# Mutating an antibody Fv against an actinomycete carrier domain

The starting design was an antibody Fv modelled against a carrier domain-containing protein from Actinomycetes, possibly a single domain of it.

Target: MTDVGVPGRGELARIIREAVSDVLGTDPEEIEETTDLRAEFRIDSLELMDIGARLETALRVALPVSDLTEAVTVGEAIDLVLSRLERPA

Starting design: VH: EVQLLESGGGLVQPGGSLRLSCAASGFTFSSSFMAWVRQAPGKGLEWVSRIDFLTGWTHYADSVKGRFTISRDNSKNTLYLQMNSLRAEDTAVYYCAGERKTRVYEGGRSGYTVIEHWGQGTLVTVSS VL: DIQMTQSPSSLSASVGDRVTITCRASQSVGDRLAWYQQKPGKAPKLLIYKASTLYTGVPSRFSGSGSGTEFSLTISGLQPDDFATYYCQQDLRVPPTFGQGTKVEIK

Co-folded model of the target and the binder:
Amino acid sequence: MTDVGVPGRGELARIIREAVSDVLGTDPEEIEETTDLRAEFRIDSLELMDIGARLETALRVALPVSDLTEAVTVGEAIDLVLSRLERPA
Amino acid sequence: EVQLLESGGGLVQPGGSLRLSCAASGFTFSSSFMAWVRQAPGKGLEWVSRIDFLTGWTHYADSVKGRFTISRDNSKNTLYLQMNSLRAEDTAVYYCAGERKTRVYEGGRSGYTVIEHWGQGTLVTVSS
Amino acid sequence: DIQMTQSPSSLSASVGDRVTITCRASQSVGDRLAWYQQKPGKAPKLLIYKASTLYTGVPSRFSGSGSGTEFSLTISGLQPDDFATYYCQQDLRVPPTFGQGTKVEIK
């Protein structure tokens, strides 16, 4: 159960997959929680920052680049973003 | 004018080592993604390695992983490729490559990675 | 790794001809497909990215099309300067693989 304005994990996962797929130009269904974006996709720091900025805008949450670079898988990124939404710094 | 000038190629025996250098000019090296691409004689192009200017993240082709190390020195505008445990199949012309993110504001995508600048290449021959 | 397979491996053509080179990916690469031109003894040059967008300064006789797994490069009105080897490359997945090349020769 989430507060009003905080998406549940499933909806957050969808939002994150769409942001990633929009930046990479791929189908959201190709992005799974176990996906390691750096190991599987031609992604770099500029694309990661673009994804982060899109998520900050969509979710009204601060996502420092240093935090985003620590998440290895998409599932870890989902957990990180969820924790920021549930416990704003 | 952008220039990428490779050096350090030569003849080396299997198991040996070489260090390639690429001197860069005509663009802001410290804010550029850099890569190595090789081409065996009479063969096609093979991507080898890449380094991210912002995070220092590196990636390698499986064929060279653990043996080759890409690095950069921003104070000298120079890209390096340390090649250890060389094998006959590493024989190739090695191109220094400058990558660019092209911005295309269509469909919500941010950019595409292209190899915009290429050096003339340096030949590495690994032979007994 | 994503295999990029070009067809044909070589072709012979005359100045003024229309030629088409195809590139097939072993799995979808979306529109993350570039074309490079390489002349003997020279480094490659970028022609097209995003499957169909011409790089700055590339003549309009070059065009690209396709998405997913099937792509083509077309040269309309072949010129003497166009006799070269052409490579496709995907940049969606690591490693960013090249096709084996297509050599365009004077007939």

Numbering is sequential along each chain. All structures were computed, and every outcome came from a predicted interface score, with nothing measured.

The Fv sat over the target's F41–D44 loop and its flanking helices. VH R50 and K101 formed salt bridges with target D44, VH D52 hydrogen-bonded to target S45, and VH W57 lay against target R38, L48 and T69. VL L92, R93 and V94 ran alongside target E40–R42, while VL R32 paired with target E47.

## Variant 1: VH D52→L/W57→T

This CDR-H2 pair was far inferior to the starting design by the score. The variant could not be placed reliably on the target, so its contacts were unknown. Leucine cannot reproduce aspartate's hydrogen bonds to target S45, and threonine offers much less surface than tryptophan. Either loss may have mattered.

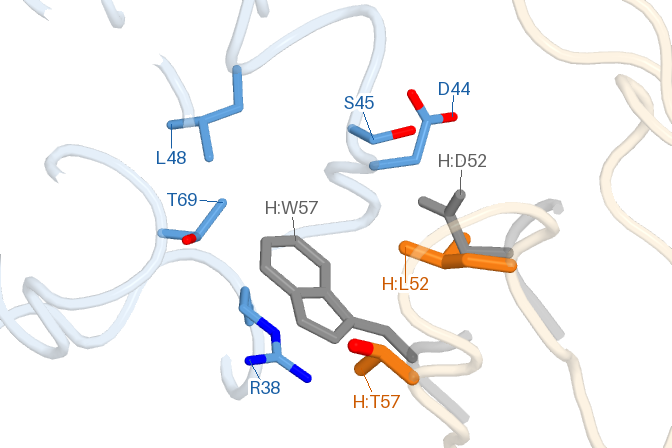
VH D52→L/W57→T laid onto the earlier pose, with old side chains gray, new ones orange, and target R38, D44, S45, L48 and T69 blue. In every panel, a dashed line is a polar contact in that particular model; the discussion ignores those that don't recur across predictions.

## Variant 2: VH T55→I/K101→R and VL D31→K

These three mutations were superior by the score and were carried forward. In CDR-H2, the larger, nonpolar I55 rested against target S45, which threonine had only grazed. In CDR-H3, R101 kept the salt bridge to target D44 and the packing against L46 and E47, but gave up the E47 bridge. VL position 31 made no lasting contact with either side chain. VH H59 also gained packing against target R38. Closer packing may have helped, though no mutation was tested alone.

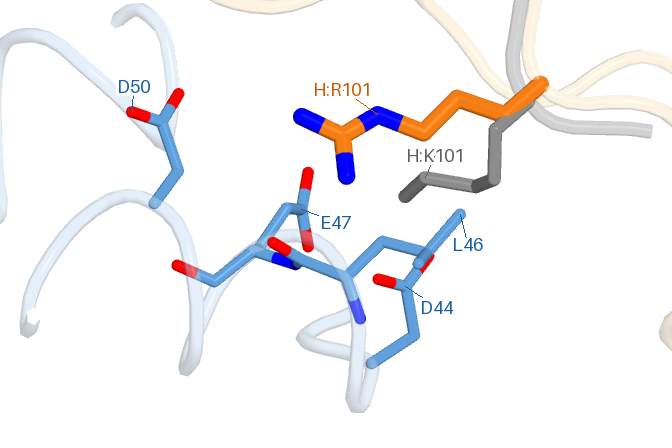
VH K101→R beside target D44, L46, E47 and D50.

## Variant 3: VH W57→I/G108→N/G111→A

By the score, this combination was far inferior to the best design so far. VH I57 touched target D44 instead of spanning R38, L48 and T69, and VH H59 lost its packing against target R38. In CDR-H3, N108 kept the backbone hydrogen bond to target R54, and A111 only brushed target E47. Losing the broad aromatic ring was a likely cause, although replacing two glycines could also have strained the loop.

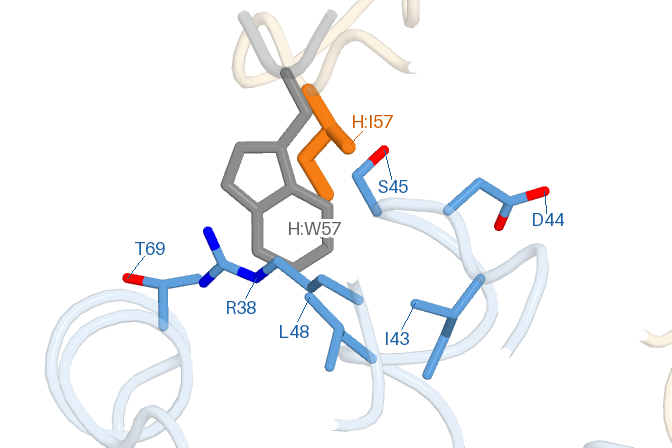
VH W57→I among target R38, D44, L48 and T69.

## Variant 4: VH R101→Y/T113→V

The two CDR-H3 mutations left the score about level and were not kept. VH Y101 still lay against target L46 and E47 but had no charge to pair with D44. VH V113, similar in shape to threonine, preserved the contact with target R42. The salt bridge from VH position 101 therefore looked dispensable.

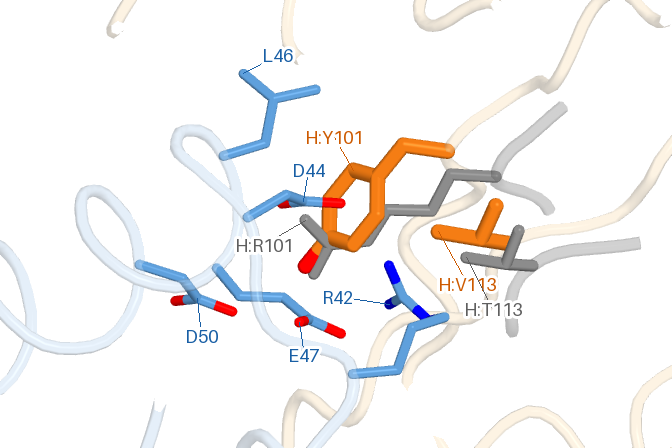
VH R101→Y/T113→V near target R42, D44, L46 and E47.

## Variant 5: VH F53→V/R109→S

Shortening these two side chains gave a variant inferior by the score. In CDR-H2, F53 had covered target L46, whereas valine made no consistent contact. VH position 109 was marginal before and after, skimming target D22. VH T113 gained a hydrogen bond to target R42, and VL L92 lost contact with target T26. Uncovering the hydrophobic target L46 seemed the simplest explanation.

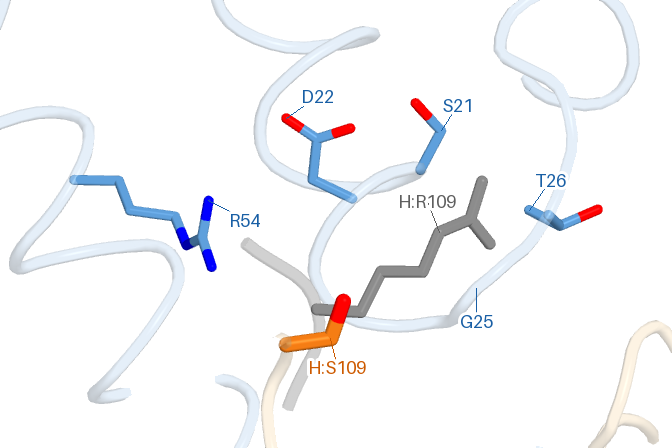
VH R109→S with target D22, G25, T26 and R54.

## Variant 6: VH D52→E and VL R93→P

This pair proved far inferior by the score. VH E52 retained the hydrogen bonds to target S45 but brought its negative charge close to target D44. In CDR-L3, proline removed the salt bridges to target E30 and E40 and the packing against F41. The Fv shifted, and VH R50 lost its bridge to target D44. Either the longer acid or the proline could have displaced it.

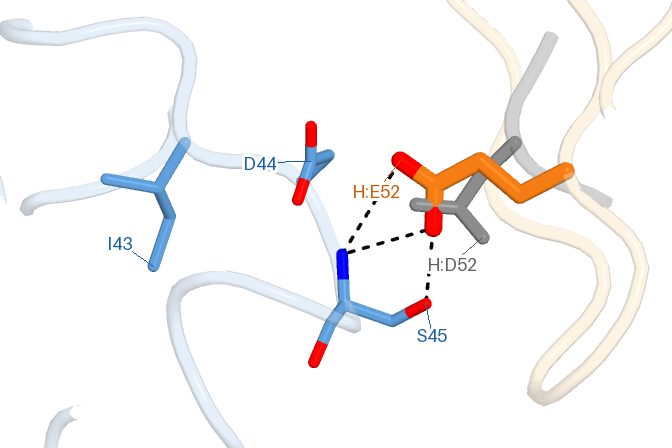
VH D52→E next to target I43, D44 and S45.

## Variant 7: VH L54→T/R109→K

The variant with these mutations was inferior by the score. VH T54 exchanged leucine's packing against target S45 for a hydrogen bond, and VH K109 formed a salt bridge with target D22, which arginine had scarcely reached. The contacts did not explain the decline, though new polar bonds often fail to repay the cost of shedding water.

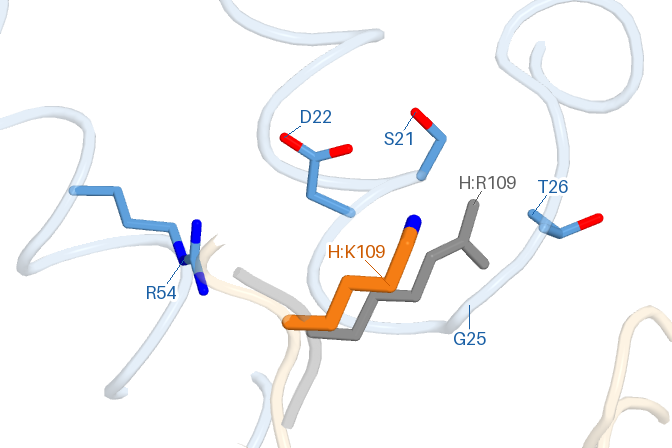
VH R109→K near target S21, D22 and R54.

## Variant 8: VH R109→G and VL P96→T

Together these mutations were superior by the score, and both entered the best design so far. VH G109 had no stable target contact, and neighbouring G108 lost its backbone hydrogen bond to target R54. VL T96 lay against target R42 as proline had. No new contact accounted for the gain. Both substitutions allow more backbone freedom, which may have let CDR-H3 and CDR-L3 settle more comfortably.

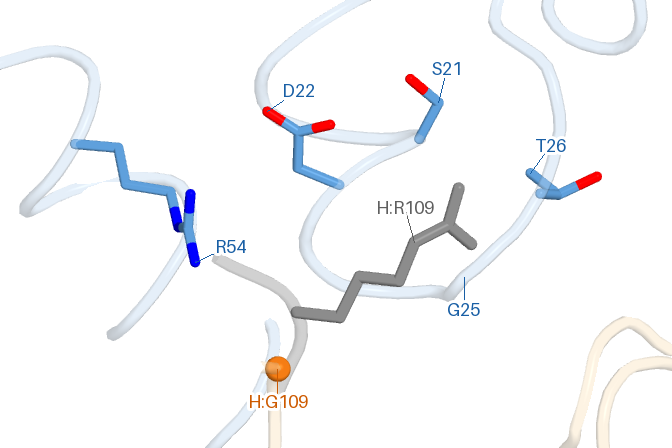
VH R109→G with target D22, G25 and R54.

## Variant 9: VH T113→Y/I115→R

This CDR-H3 pair was superior by the score and was retained. VH T113 had touched target R42 and hydrogen-bonded to target D44, and tyrosine did neither. VH position 115 had no regular target contact in either form, while VH D52 now sat near the like-charged target D44. The contacts left the improvement unexplained, and an indirect effect on loop shape was one possibility.

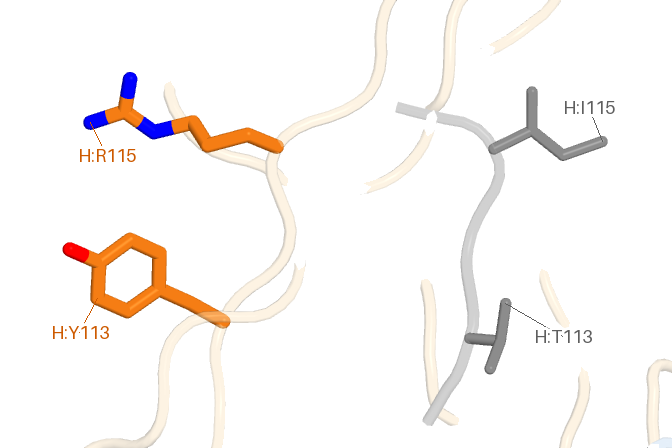
VH T113→Y/I115→R, with the old binder laid onto the new pose and no target residue near enough to draw.

## Variant 10: VH R50→P/R103→N

Replacing these two arginines was inferior by the score. At the base of CDR-H2, R50 had leaned on target R42 and paired with D44, and proline supplied neither contact. VH position 103 remained at the fringe of target D50. Packing rearranged elsewhere, with some gains, but VH F33, I55 and W57 lost target L46, S45 and L48 respectively. The missing salt bridge and proline's backbone restriction were both plausible causes.

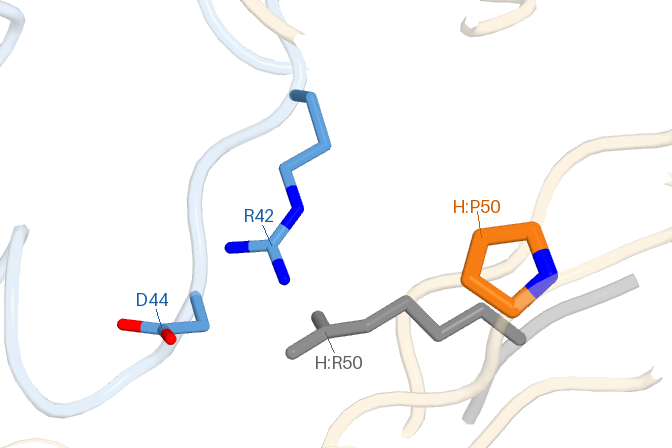
VH R50→P beside target R42 and D44.

## Variant 11: VH I55→V and VL R32→P/L92→Y

The score placed this trio as far inferior to the best design so far. Proline in CDR-L1 erased R32's salt bridge to target E47 and its hydrogen bonds to the backbone of target L24 and R42. VL Y92 lost leucine's packing against target L24 and F41, along with the main-chain bond to R42. VH V55 stayed against target T69 and bonded to S45 through its backbone. The pose moved, and VH R50 separated from target D44. The VL losses looked the likelier cause.

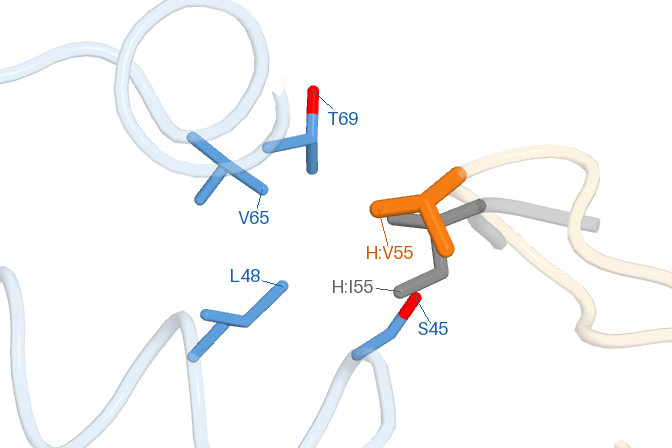
VH I55→V near target S45, L48, V65 and T69.

## Variant 12: VL G30→S/R93→S/V94→P

These VL mutations were far inferior by the score, and no dependable pose emerged. Beforehand, VL G30 had only skimmed target G25, but VL R93 had bridged target E30 and E40, and VL V94 had shared a backbone hydrogen bond with target E40. Serine lacks arginine's charge and proline lacks a backbone NH, so the CDR-L3 pairing was probably disrupted.

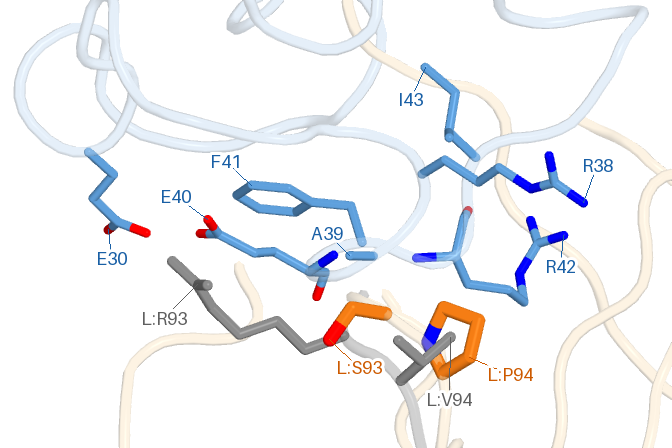
VL R93→S/V94→P laid onto the earlier pose beside target E30, E40, F41 and R42.

## Variant 13: VH F33→S/L54→S/R101→N

The three smaller, polar side chains were roughly equivalent by the score and were not adopted. In CDR-H1, S33 replaced packing against target D44 and L46 with a hydrogen bond to D44. VH S54 hardly reached target S45. VH N101 kept contact with target L46, shedding both the D44 bridge and the charge repulsion near R42. New contacts from VH D52, F53 and I55 to target D44 and S45 may have offset the losses.

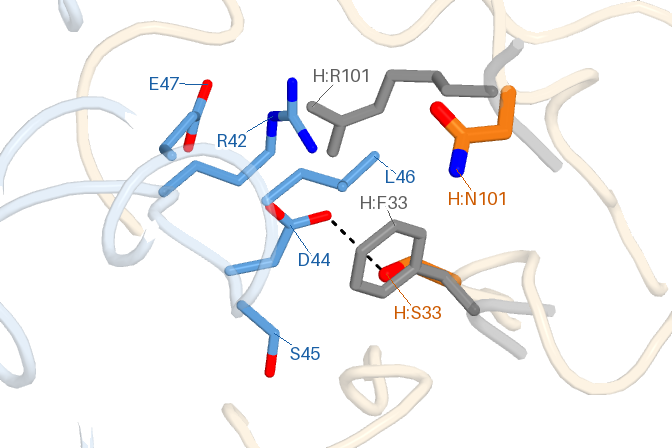
VH F33→S/R101→N with target R42, D44, S45 and L46.

## Variant 14: VH W57→F/R101→H

This pair came out inferior by the score. VH F57 preserved tryptophan's contacts with target R38, I43, L48 and T69 and added D44. VH H101 stayed on target L46 without the D44 bridge. Nearby, VH D52 and H59 lost packing against target S45 and R38 respectively. Because variants with tyrosine or asparagine at VH 101 had tolerated losing that bridge, the smaller ring at VH 57 was the stronger suspect.

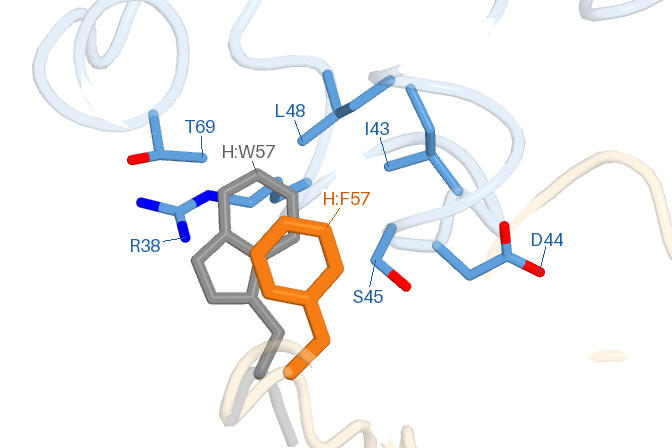
VH W57→F among target R38, I43, D44, L48 and T69.

## Variant 15: VH F33→Y and VL R93→L

By the score, these two mutations were inferior. VH Y33 kept its packing and added hydrogen bonds to target S45 and the L46 backbone. VL L93 still touched target F41 but could not pair with E30 or E40. VH R101 and Y113 gained bonds to target E47, while VH H59 and VL R32 each lost one to the target backbone. The added bonds apparently did not compensate for these losses.

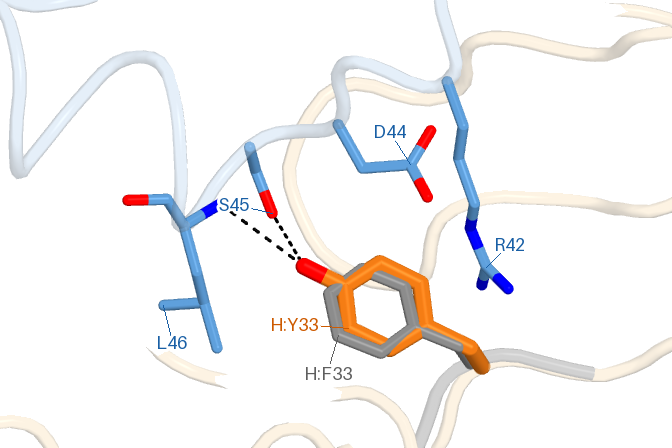
VH F33→Y beside target R42, D44, S45 and L46.

## Variant 16: VH I55→T/R101→K

Restoring these two starting residues made little difference by the score, so the best design so far stood. VH T55 touched target S45 and T69 as isoleucine had, and VH K101 reproduced arginine's contacts. VH F53 lost target L46, while VH D52 no longer crowded target D44. The two VH mutations from variant 2 thus seemed unnecessary in this background, although that did not establish VL D31→K as the source of the earlier gain.

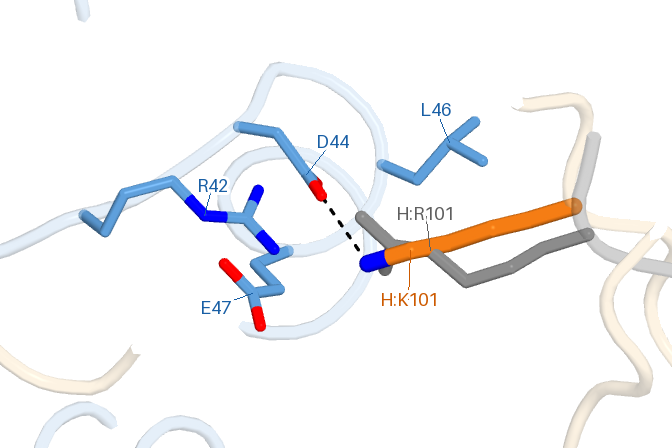
VH R101→K near target R42, D44, L46 and E47.

## The final design

The overall best was variant 9, carrying VH T55→I/K101→R/R109→G/T113→Y/I115→R and VL D31→K/P96→T. It was far superior to the start by the score, and its interface was predicted with confidence.

Final design: VH: EVQLLESGGGLVQPGGSLRLSCAASGFTFSSSFMAWVRQAPGKGLEWVSRIDFLIGWTHYADSVKGRFTISRDNSKNTLYLQMNSLRAEDTAVYYCAGERRTRVYEGGGSGYYVREHWGQGTLVTVSS VL: DIQMTQSPSSLSASVGDRVTITCRASQSVGKRLAWYQQKPGKAPKLLIYKASTLYTGVPSRFSGSGSGTEFSLTISGLQPDDFATYYCQQDLRVPTTFGQGTKVEIK

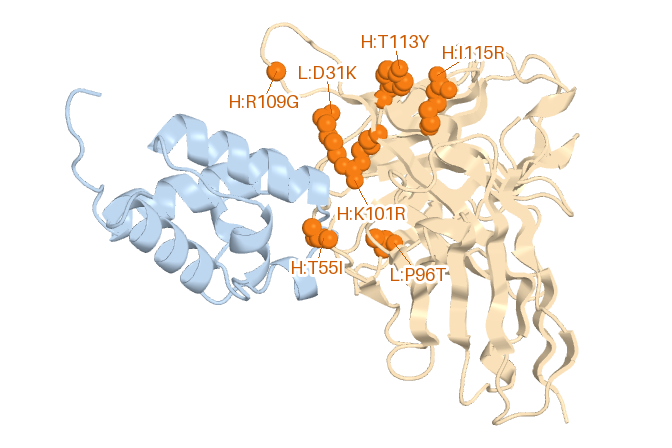
The final complex, with the target pale blue, the binder pale orange and side chains that differ from the start as orange spheres.

## What this target wants from a binder

The predictions favored a grip on both sides of the target's F41–D44 loop, though each position's role was inferred from grouped mutations. In VH, that meant a positive R50 for target D44, a short acidic D52 for target S45, and a broad aromatic W57 across target R38, I43, L48 and T69. Nonpolar packing around target L46 appeared useful but more negotiable.

In VL, they favored arginines at 32 and 93 facing target E47, E30 and E40, leucine at 92 against target L24 and F41, and a backbone at 92 and 94 able to pair with target R42 and E40.

VH 101 accepted varied side chains that still reached target L46, and the best design needed no direct contact from VH 109, 113 or 115. The predictions disfavored variants that shrank VH W57, replaced VH D52, neutralized VL R93, or put proline at VH 50 or VL 32, 93 or 94. Extra hydrogen bonds and peripheral salt bridges were no reliable route to stronger predicted binding.